# Mutations in an antibody Fv against a BolA family transcriptional regulator

The target was a bacterial BolA family transcriptional regulator.

Target sequence: MESRKEIIQQKLSVLNPHILEIIDQSANHVGHFDNHNNGESHFLLKIKADQLNILKSIEQHRLINDLLKDEFNKGLHALSIVIIK

Starting Fv, numbered sequentially along each chain: VH: EVQLVQSGAEVKKPGASVKVSCKASGYGSTYQAIHWVRQAPGQGLEWIGGILPQVGATKYRQKFQGRVTMTADTSTSTVYMELSSLRSEDTAVYYCARFVRIIRSSGGVIYRAVWGQGTLVTVSS VL: DVQVTQSPSSLSASVGDRVTITCRSSQSLSYSNGKNRLSWYLHKPGKAPQLLIYEVSNRASGVPDRFSGSGSGTDFTLTISSLQPEDFATYYCMQSSRMRLTFGQGTKVEIK

Predicted starting complex, target first:
């Protein structure tokens, strides 16, 4: 029922973000050589959150990946992360 | 369905320390900052500091820097606030709290503020 | 650090009165998404603070329609359109930024 974008949005909301943009980029990979025709596999995340901005880069990425680990197990193939300060 | 449950009231002498616990429930609770706020008799609400339990990162109000230590035990979903070198002015009700902004798939926002029940700390000679 | 200042410090009012409390921040609270992290709390002795308004103007779940919030930038207002007996309390504005919280000094509302 819920899309992967919606699930990612709900899970990352625990970080109390000021900015949370989740952009499905799966179609960008269909147009090249990617034969993974599964939608909702590639996302760009833009996030600004006080809880992230007090952490070092490695801690930021670890925290986000840990929150989303089930989605990586369920077909999230790639996640590009932009931390907005 | 999220609750914050604090340890019981404490009576301390000047110069002692107190350690108050706050147990959080609910999925994702160790990823959310836990803040400590106090209210002394006749005074307003005063932020002491906060901790991000999953990584142990802390921020303290400058007034308390050097006297306060916040720690977390993620295996029990419990955070602790220890205040040392107690004086009579530290008599207060101490609250833990967390604030969650949930962005629903529909684009709607739910904001929740969850407070512990409060812990009375009395410092008297 | 951001400071917030409330006025008045206290007021007395009758049931049915319109009550207005103001909160002024030392810095603009506008963010890139346009949403100010300014909230209002009700606090009664012996009870935990209760959230009334978040992000300037949104009522928290279960909060009656008589409570409303407005403002932008540095100036914010809480309004109680028709004061009820259960509204006797102290009211606080609070802002958050960079994992720090700042409370106003409080406004005590006494009901005659």
């Amino acid at each position: 029922m819920e899309s992967r974008k919606e699930i990612i949005q709900q899970k990352l909301s625990v970080l109390n973000p000021h900015i949370l943009e989740i952009i499905d980029q799966s179609a960008n990979h269909v147009g090249h050589f990617d034969n993974h025709n599964n939608g909702e596999s590639h996302f760009l995340l833009k996030i600004k959150a006080d809880q992230l901005n007090i952490l070092k880069s490695i801690e930021q990425h670890r925290l986000i990946n840990d929150l989303l680990k089930d989605e990586f197990n369920k077909g999230l193939h790639a996640l590009s992360i932009v931390i907005i300060k | 369905e999220v609750q914050l449950v604090q340890s019981g009231a404490e009576v301390k002498k000047p110069g002692a320390s107190v350690k108050v616990s706050c147990k959080a429930s609910g999925y994702g609770s160790t990823y959310q900052a836990i803040h400590w706020v106090r209210q002394a008799p006749g005074q307003g609400l005063e932020w002491i500091g906060g901790i991000l339990p999953q990584v142990g990162a802390t921020k303290y109000r400058q007034k308390f820097q050097g006297r306060v230590t916040m720690t977390a035990d993620t295996s029990t979903s419990t955070v602790y606030m220890e205040l040392s070198s107690l004086r009579s002015e530290d008599t207060a009700v101490y609250y833990c709290a967390r604030f969650v902004r949930i962005i629903r798939s529909s684009g709607g926002v739910i904001y929740r503020a969850v407070w512990g029940q409060g812990t009375l700390v009395t410092v008297s000679s | 650090d951001v400071q917030v200042t409330q006025s008045p410090s206290s007021l007395s009012a009758s049931v049915g009165d319109r009550v207005t409390i103001t909160c002024r921040s030392s810095q603009s609270l506008s963010y890139s998404n346009g949403k100010n992290r300014l909230s209002w709390y009700l606090h009664k002795p012996g009870k935990a603070p209760q959230l009334l308004i978040y992000e300037v103007s949104n009522r928290a779940s279960g909060v009656p329609d008589r409570f409303s919030g407005s403002g932008s930038g540095t100036d914010f207002t809480l309004t109680i359109s028709s004061l009820q007996p259960e509204d006797f309390a102290t009211y606080y504005c609070m802002q958050s930024s960079r994992m720090r919280l700042t409370f106003g000094q409080g406004t005590k509302v006494e009901i005659k």

Nothing here was measured: both the structures and the effects on binding were computational predictions.

## Trial 1: light S32V

Light S32, in CDR-L1, only grazed target I19. Light S32V was predicted to leave the Fv neither tighter nor looser than the starting design, which remained the template, the best design so far. Valine made the same glancing contact, probably too slight for its extra hydrophobic surface to matter.

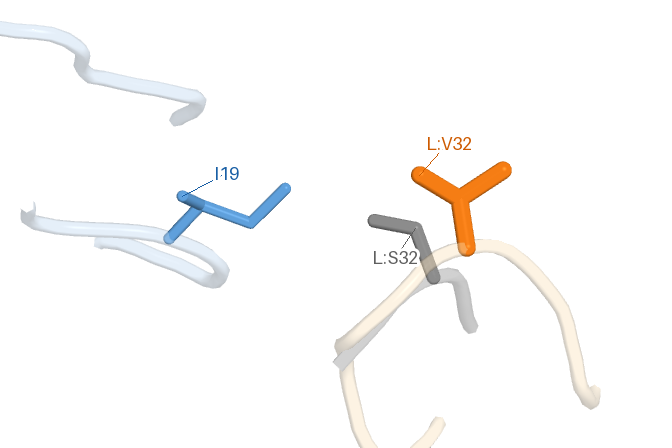
Light S32V beside target I19, with the old side chain in gray, the new one in orange and target residues in blue. Only one of the repeated predictions is pictured each time, with dashes for its possible hydrogen bonds; only those that persist from model to model count as bonds in the text.

## Trial 2: heavy A33Y

Heavy A33, in CDR-H1, lay against target Q51 and hydrogen-bonded to it through the backbone. With tyrosine there, the target was expected to find the Fv a looser partner than the template. No reliable bound structure emerged, but the ring may have been too large for the space.

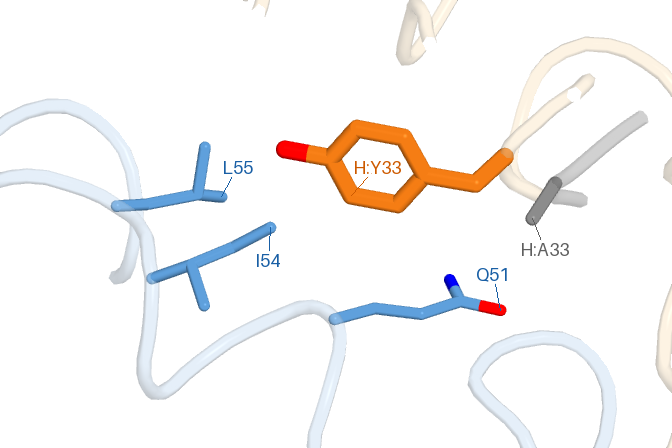
Heavy A33Y with target Q51, I54 and L55.

## Trial 3: heavy Y31L, heavy Q54Y and light N33Y

Heavy Y31, in CDR-H1, rested on the target's helical L63, D66 and L67, hydrogen-bonding to D66 and, by its backbone, to Q51. Heavy Q54, in CDR-H2, touched target L63, and light N33, in CDR-L1, bonded to the backbone of target H18. Given all three mutations, the Fv was predicted to bind worse than the template. The complex could not be modelled with confidence, and no single mutation could be blamed.

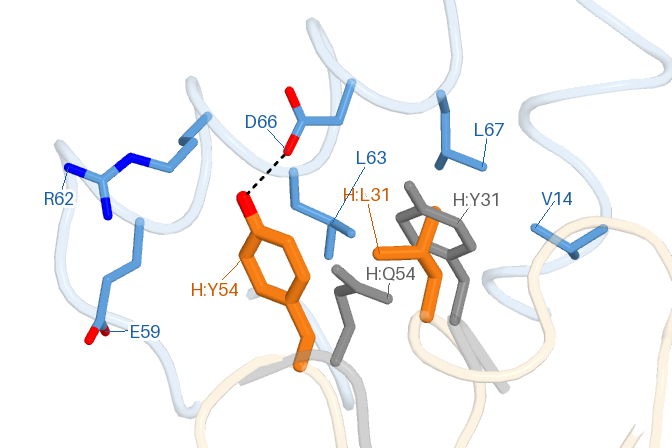
Heavy Y31L and Q54Y with target residues including L63, D66 and L67.

## Trial 4: light R98D

Light R98, in CDR-L3, made a backbone hydrogen bond to target D50. Aspartate here appeared beneficial to predicted binding, and this variant became the template. The backbone bond survived, but the contacts did not explain the gain. Light D98 and R37 now sat near like charges, target D50 and K48 respectively, while light N33 and R37 lost bonds to the target backbone at H18 and N16.

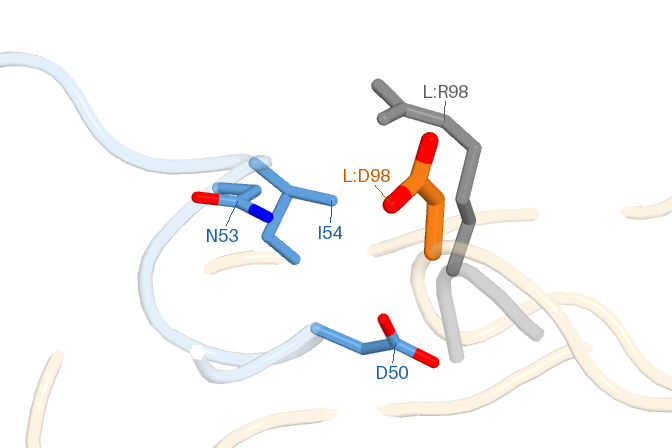
Light R98D with target D50, N53 and I54.

## Trial 5: heavy Y31L

In the new template, heavy Y31 covered target V14, L63 and L67 and still bonded to Q51 and D66. Heavy Y31L alone made the Fv a far looser binder in the prediction. There was no dependable pose to inspect, but hydrophobicity seemed insufficient: leucine lacks both the broad ring and the hydroxyl.

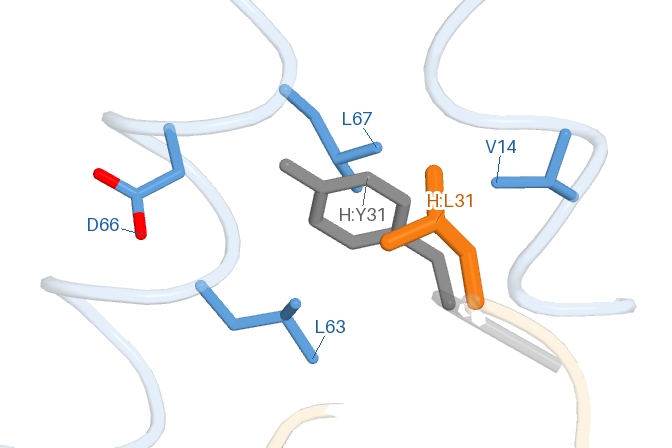
Heavy Y31L with target V14, L63, D66 and L67.

## Trial 6: heavy Q54D

Heavy Q54 leaned on target L63. With aspartate in its place, the target was expected to find a far looser partner than the template. The binding geometry was uncertain, though a carboxylate would plausibly be unwelcome beside that leucine and the target's acidic D66.

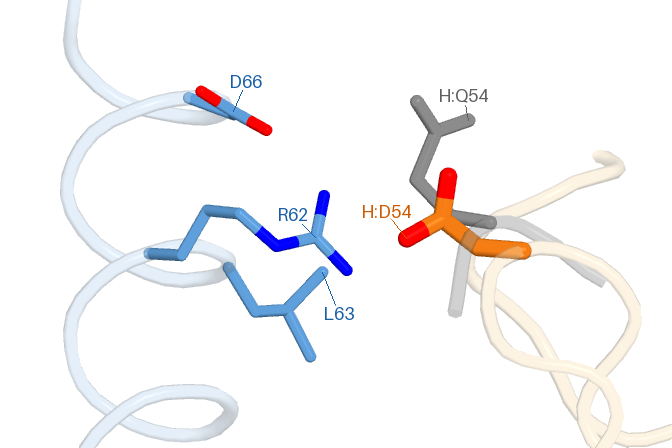
Heavy Q54D with target R62, L63 and D66.

## Trial 7: heavy R101S

Heavy R101, in CDR-H3, lay against target N16, made a backbone hydrogen bond to it and also bonded to the backbone of target P17. Given serine, the Fv was predicted to bind worse than the template. Serine kept the target N16 contacts and added a hydrogen bond there, but lost P17, suggesting that arginine's reach mattered. Other shifts may have contributed, including a lost salt bridge between light R37 and target D50.

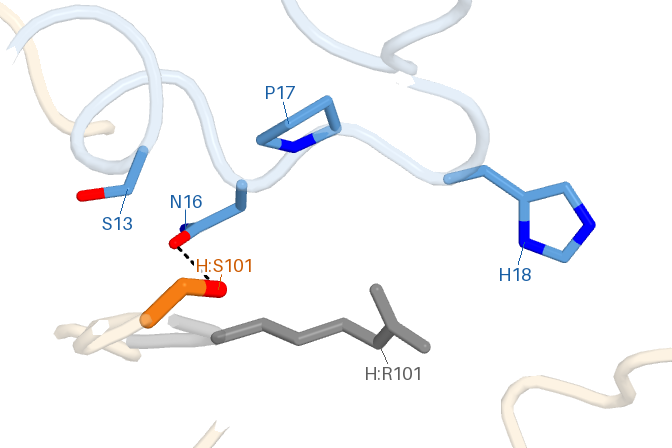
Heavy R101S with target S13, N16, P17 and H18.

## Trial 8: heavy Y31T

Threonine replaced heavy Y31, which spanned target V14, L63 and L67 and bonded to D66. In the calculation, this appeared severely detrimental to binding relative to the template. No trustworthy pose resulted. Threonine's hydroxyl was no substitute, so, as with leucine, the likely problem was losing tyrosine's size and reach.

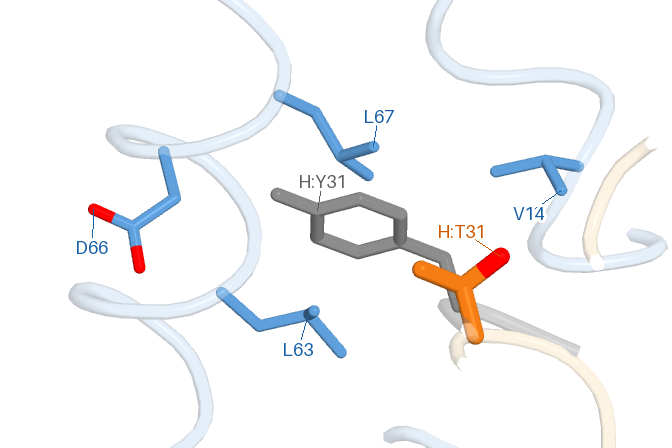
Heavy Y31T with target V14, L63, D66 and L67.

## Trial 9: light N33D

Light N33 had no persistent target contact in the template. Light N33D was predicted to make the Fv a far tighter binder, and it was carried forward alongside light R98D. The aspartate settled against target H18, I19 and K48, forming a salt bridge with the lysine that probably outweighed the nearby negative charge of target D50. Light K35 and heavy I103 also met target H18, and light S32 bonded to the backbone of target K85, although heavy A33 lost its bond to target Q51.

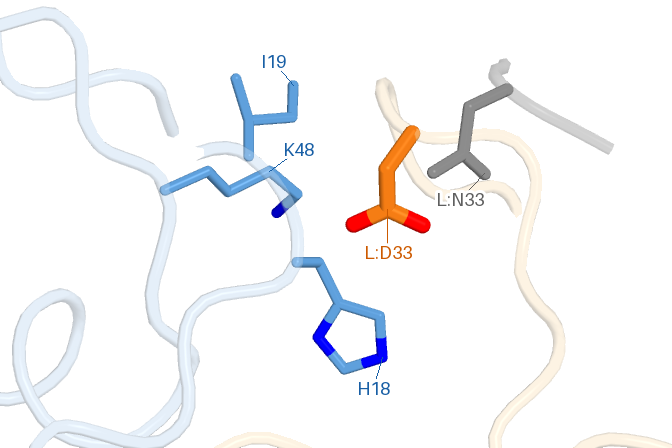
Light N33D with target H18, I19 and K48.

## Trial 10: heavy V55T

Heavy V55, in CDR-H2, nestled among target L55, E59 and L63. With threonine there, the target was expected to find the Fv a far looser partner than the template. The complex could not be placed reliably. Since the two side chains are nearly the same shape, the likely cost was burying a hydroxyl against leucines.

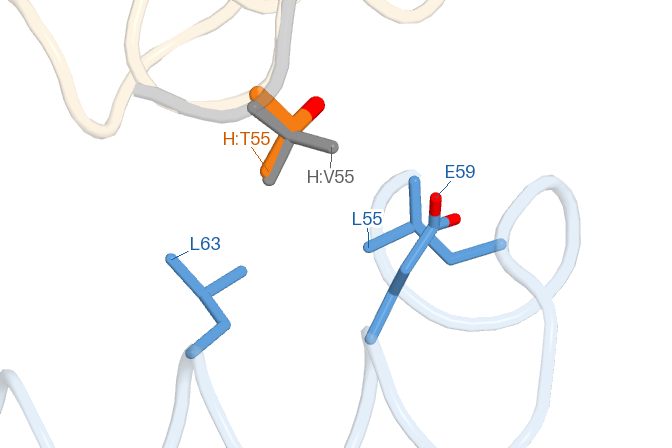
Heavy V55T with target L55, E59 and L63.

## Trial 11: heavy V55I, A57Y and V100S

Heavy V55 contacted target L55, E59 and L63, whereas heavy A57 only brushed target L55, and heavy V100, in CDR-H3, skimmed target N16. Given these mutations, the Fv was predicted to bind worse than the template. Tyrosine lay on target I54 and L55, but isoleucine retained only L55, and serine stayed peripheral. Heavy K59 and I103 lost their packing against target I54 and H18, respectively. The added bulk may have displaced CDR-H2, though the individual effects were not separated.

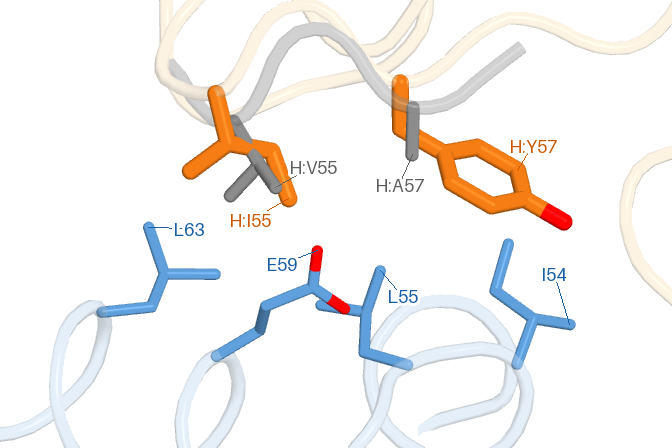
Heavy V55I and A57Y with target I54, L55, E59 and L63.

## Trial 12: heavy I103P, light Y31D and light M99F

Heavy I103, in CDR-H3, lay along target P17, H18 and I19, with a backbone bond to Q9. Light Y31, in CDR-L1, grazed target K48, and light M99, in CDR-L3, touched target I54. Together the mutations appeared beneficial to computed binding, and all three entered the template.

Heavy P103 rested on target S13, and light F99 covered target Q51 as well as I54. Light D31, though close to target D50, took over the salt bridge to target K48 from light D33. Heavy A33 regained its bond to target Q51, and light D98 bonded to target N53. Charge pairing, broader packing and a stiffer loop could each have helped, but none was tested alone.

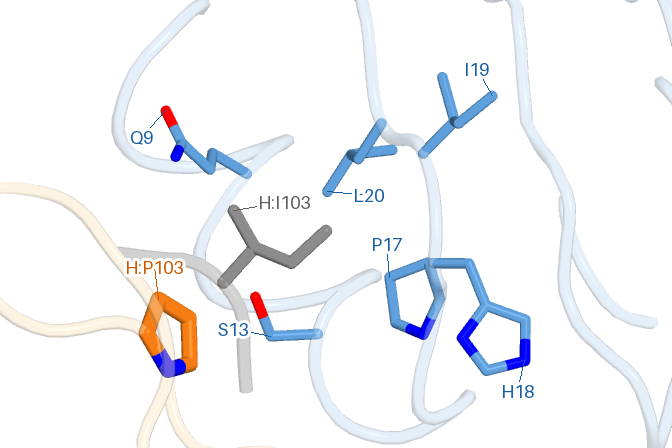
Heavy I103P with target residues including Q9, S13, P17 and H18.

## Trial 13: heavy T30I, V55I and V100G

Heavy T30, in CDR-H1, had no lasting contact, heavy V55 sat against target L55, E59 and L63, and heavy V100 scarcely reached target N16. The combination was predicted to make a looser binder than the template. Contacts at all three positions were essentially unchanged. Heavy Q54 gained a hydrogen bond to target D66, while heavy R101 lost its packing against target N16 and its bond to H18. Glycine may have loosened CDR-H3, but either isoleucine could also have been responsible.

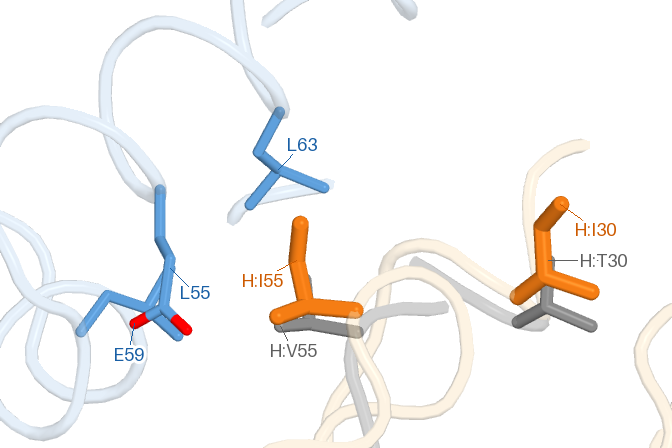
Heavy V55I and T30I with target L55, E59 and L63.

## Trial 14: heavy P103G, heavy G108S and light F99Y

In CDR-H3, heavy P103 touched target S13 and heavy G108 had no regular partner, while light F99 covered target Q51 and I54. Given the three mutations, the Fv was expected to bind worse than the template. Glycine only skimmed target P17, serine found no partner, and tyrosine shifted to target N53. Heavy Y31 lost its bonds to target Q51 and D66 as CDR-H1 contacts rearranged. Lost packing in the two CDR3 loops may have altered how the Fv sat.

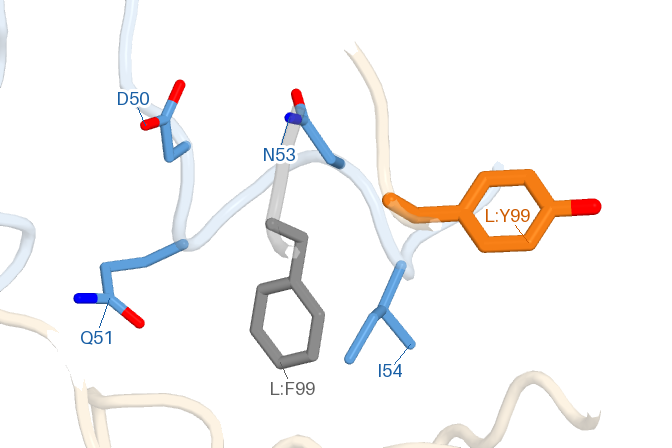
Light F99Y with target D50, Q51, N53 and I54.

## Trial 15: heavy F99H, light D33K and light E55D

Heavy F99, in CDR-H3, made a backbone bond to target N16. Light D33 now only brushed target H18, I19 and K48, and light E55, in CDR-L2, grazed target H18. In the prediction, the set appeared detrimental to binding relative to the template. Histidine kept the backbone bond, lysine met target I19 and formed a salt bridge with target E21, and light D55 fell out of steady contact. Heavy Y31, V55 and A57 lost target V14, L63 and I54, respectively, which perhaps outweighed the new bonds. The cause could not be narrowed to one mutation.

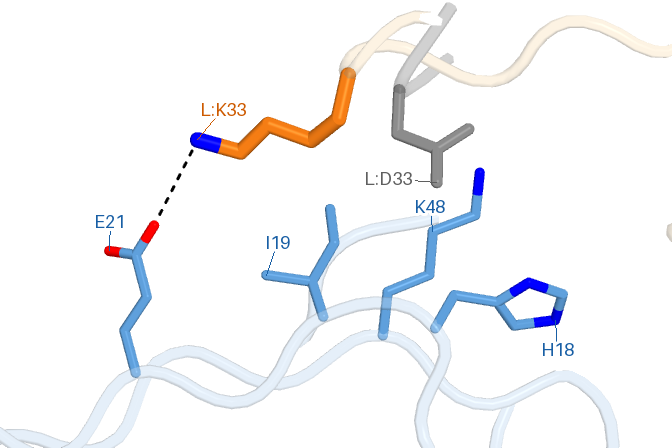
Light D33K with target H18, I19, E21 and K48.

## The best design: heavy I103P with light Y31D, N33D, R98D and M99F

The design from trial 12 ranked highest and was predicted to bind far better than the starting Fv.

Final sequence: VH: EVQLVQSGAEVKKPGASVKVSCKASGYGSTYQAIHWVRQAPGQGLEWIGGILPQVGATKYRQKFQGRVTMTADTSTSTVYMELSSLRSEDTAVYYCARFVRIPRSSGGVIYRAVWGQGTLVTVSS VL: DVQVTQSPSSLSASVGDRVTITCRSSQSLSDSDGKNRLSWYLHKPGKAPQLLIYEVSNRASGVPDRFSGSGSGTDFTLTISSLQPEDFATYYCMQSSDFRLTFGQGTKVEIK

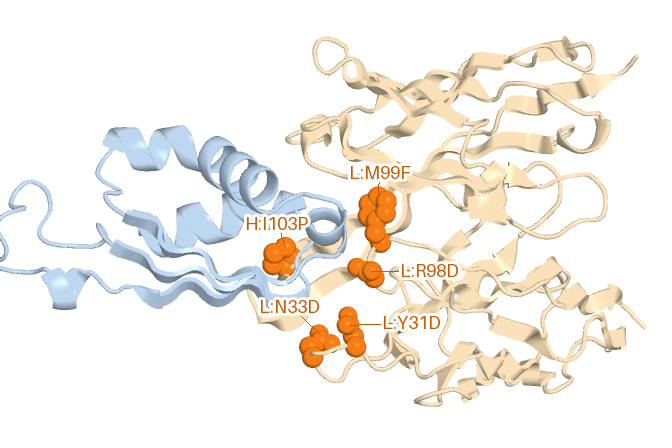
The final complex, with the target in pale blue, the Fv in pale orange and side chains that differ from the start as orange spheres.

## What this target wants from a binder

Against the target surface around L55, L63 and L67, the predictions favored tyrosine at heavy 31, combining a broad ring with a bond to target D66, alongside nonpolar valine at heavy 55 and neutral glutamine at heavy 54. They also preferred a small residue at heavy 33, beside target Q51, and a long arginine at heavy 101, reaching target N16 to H18.

In the light chain, they favored negative charge near target K48, most clearly aspartate at light 33, although light D31 made the final salt bridge. Aspartate at light 98 helped for unclear reasons. Light D31, light F99 over target Q51 and I54, and heavy P103 were supported only as a group.

The predictions argued most strongly against shrinking heavy Y31, making heavy 54 acidic or making heavy 55 polar, and also against a bulky ring at heavy 33 or a short side chain at heavy 101.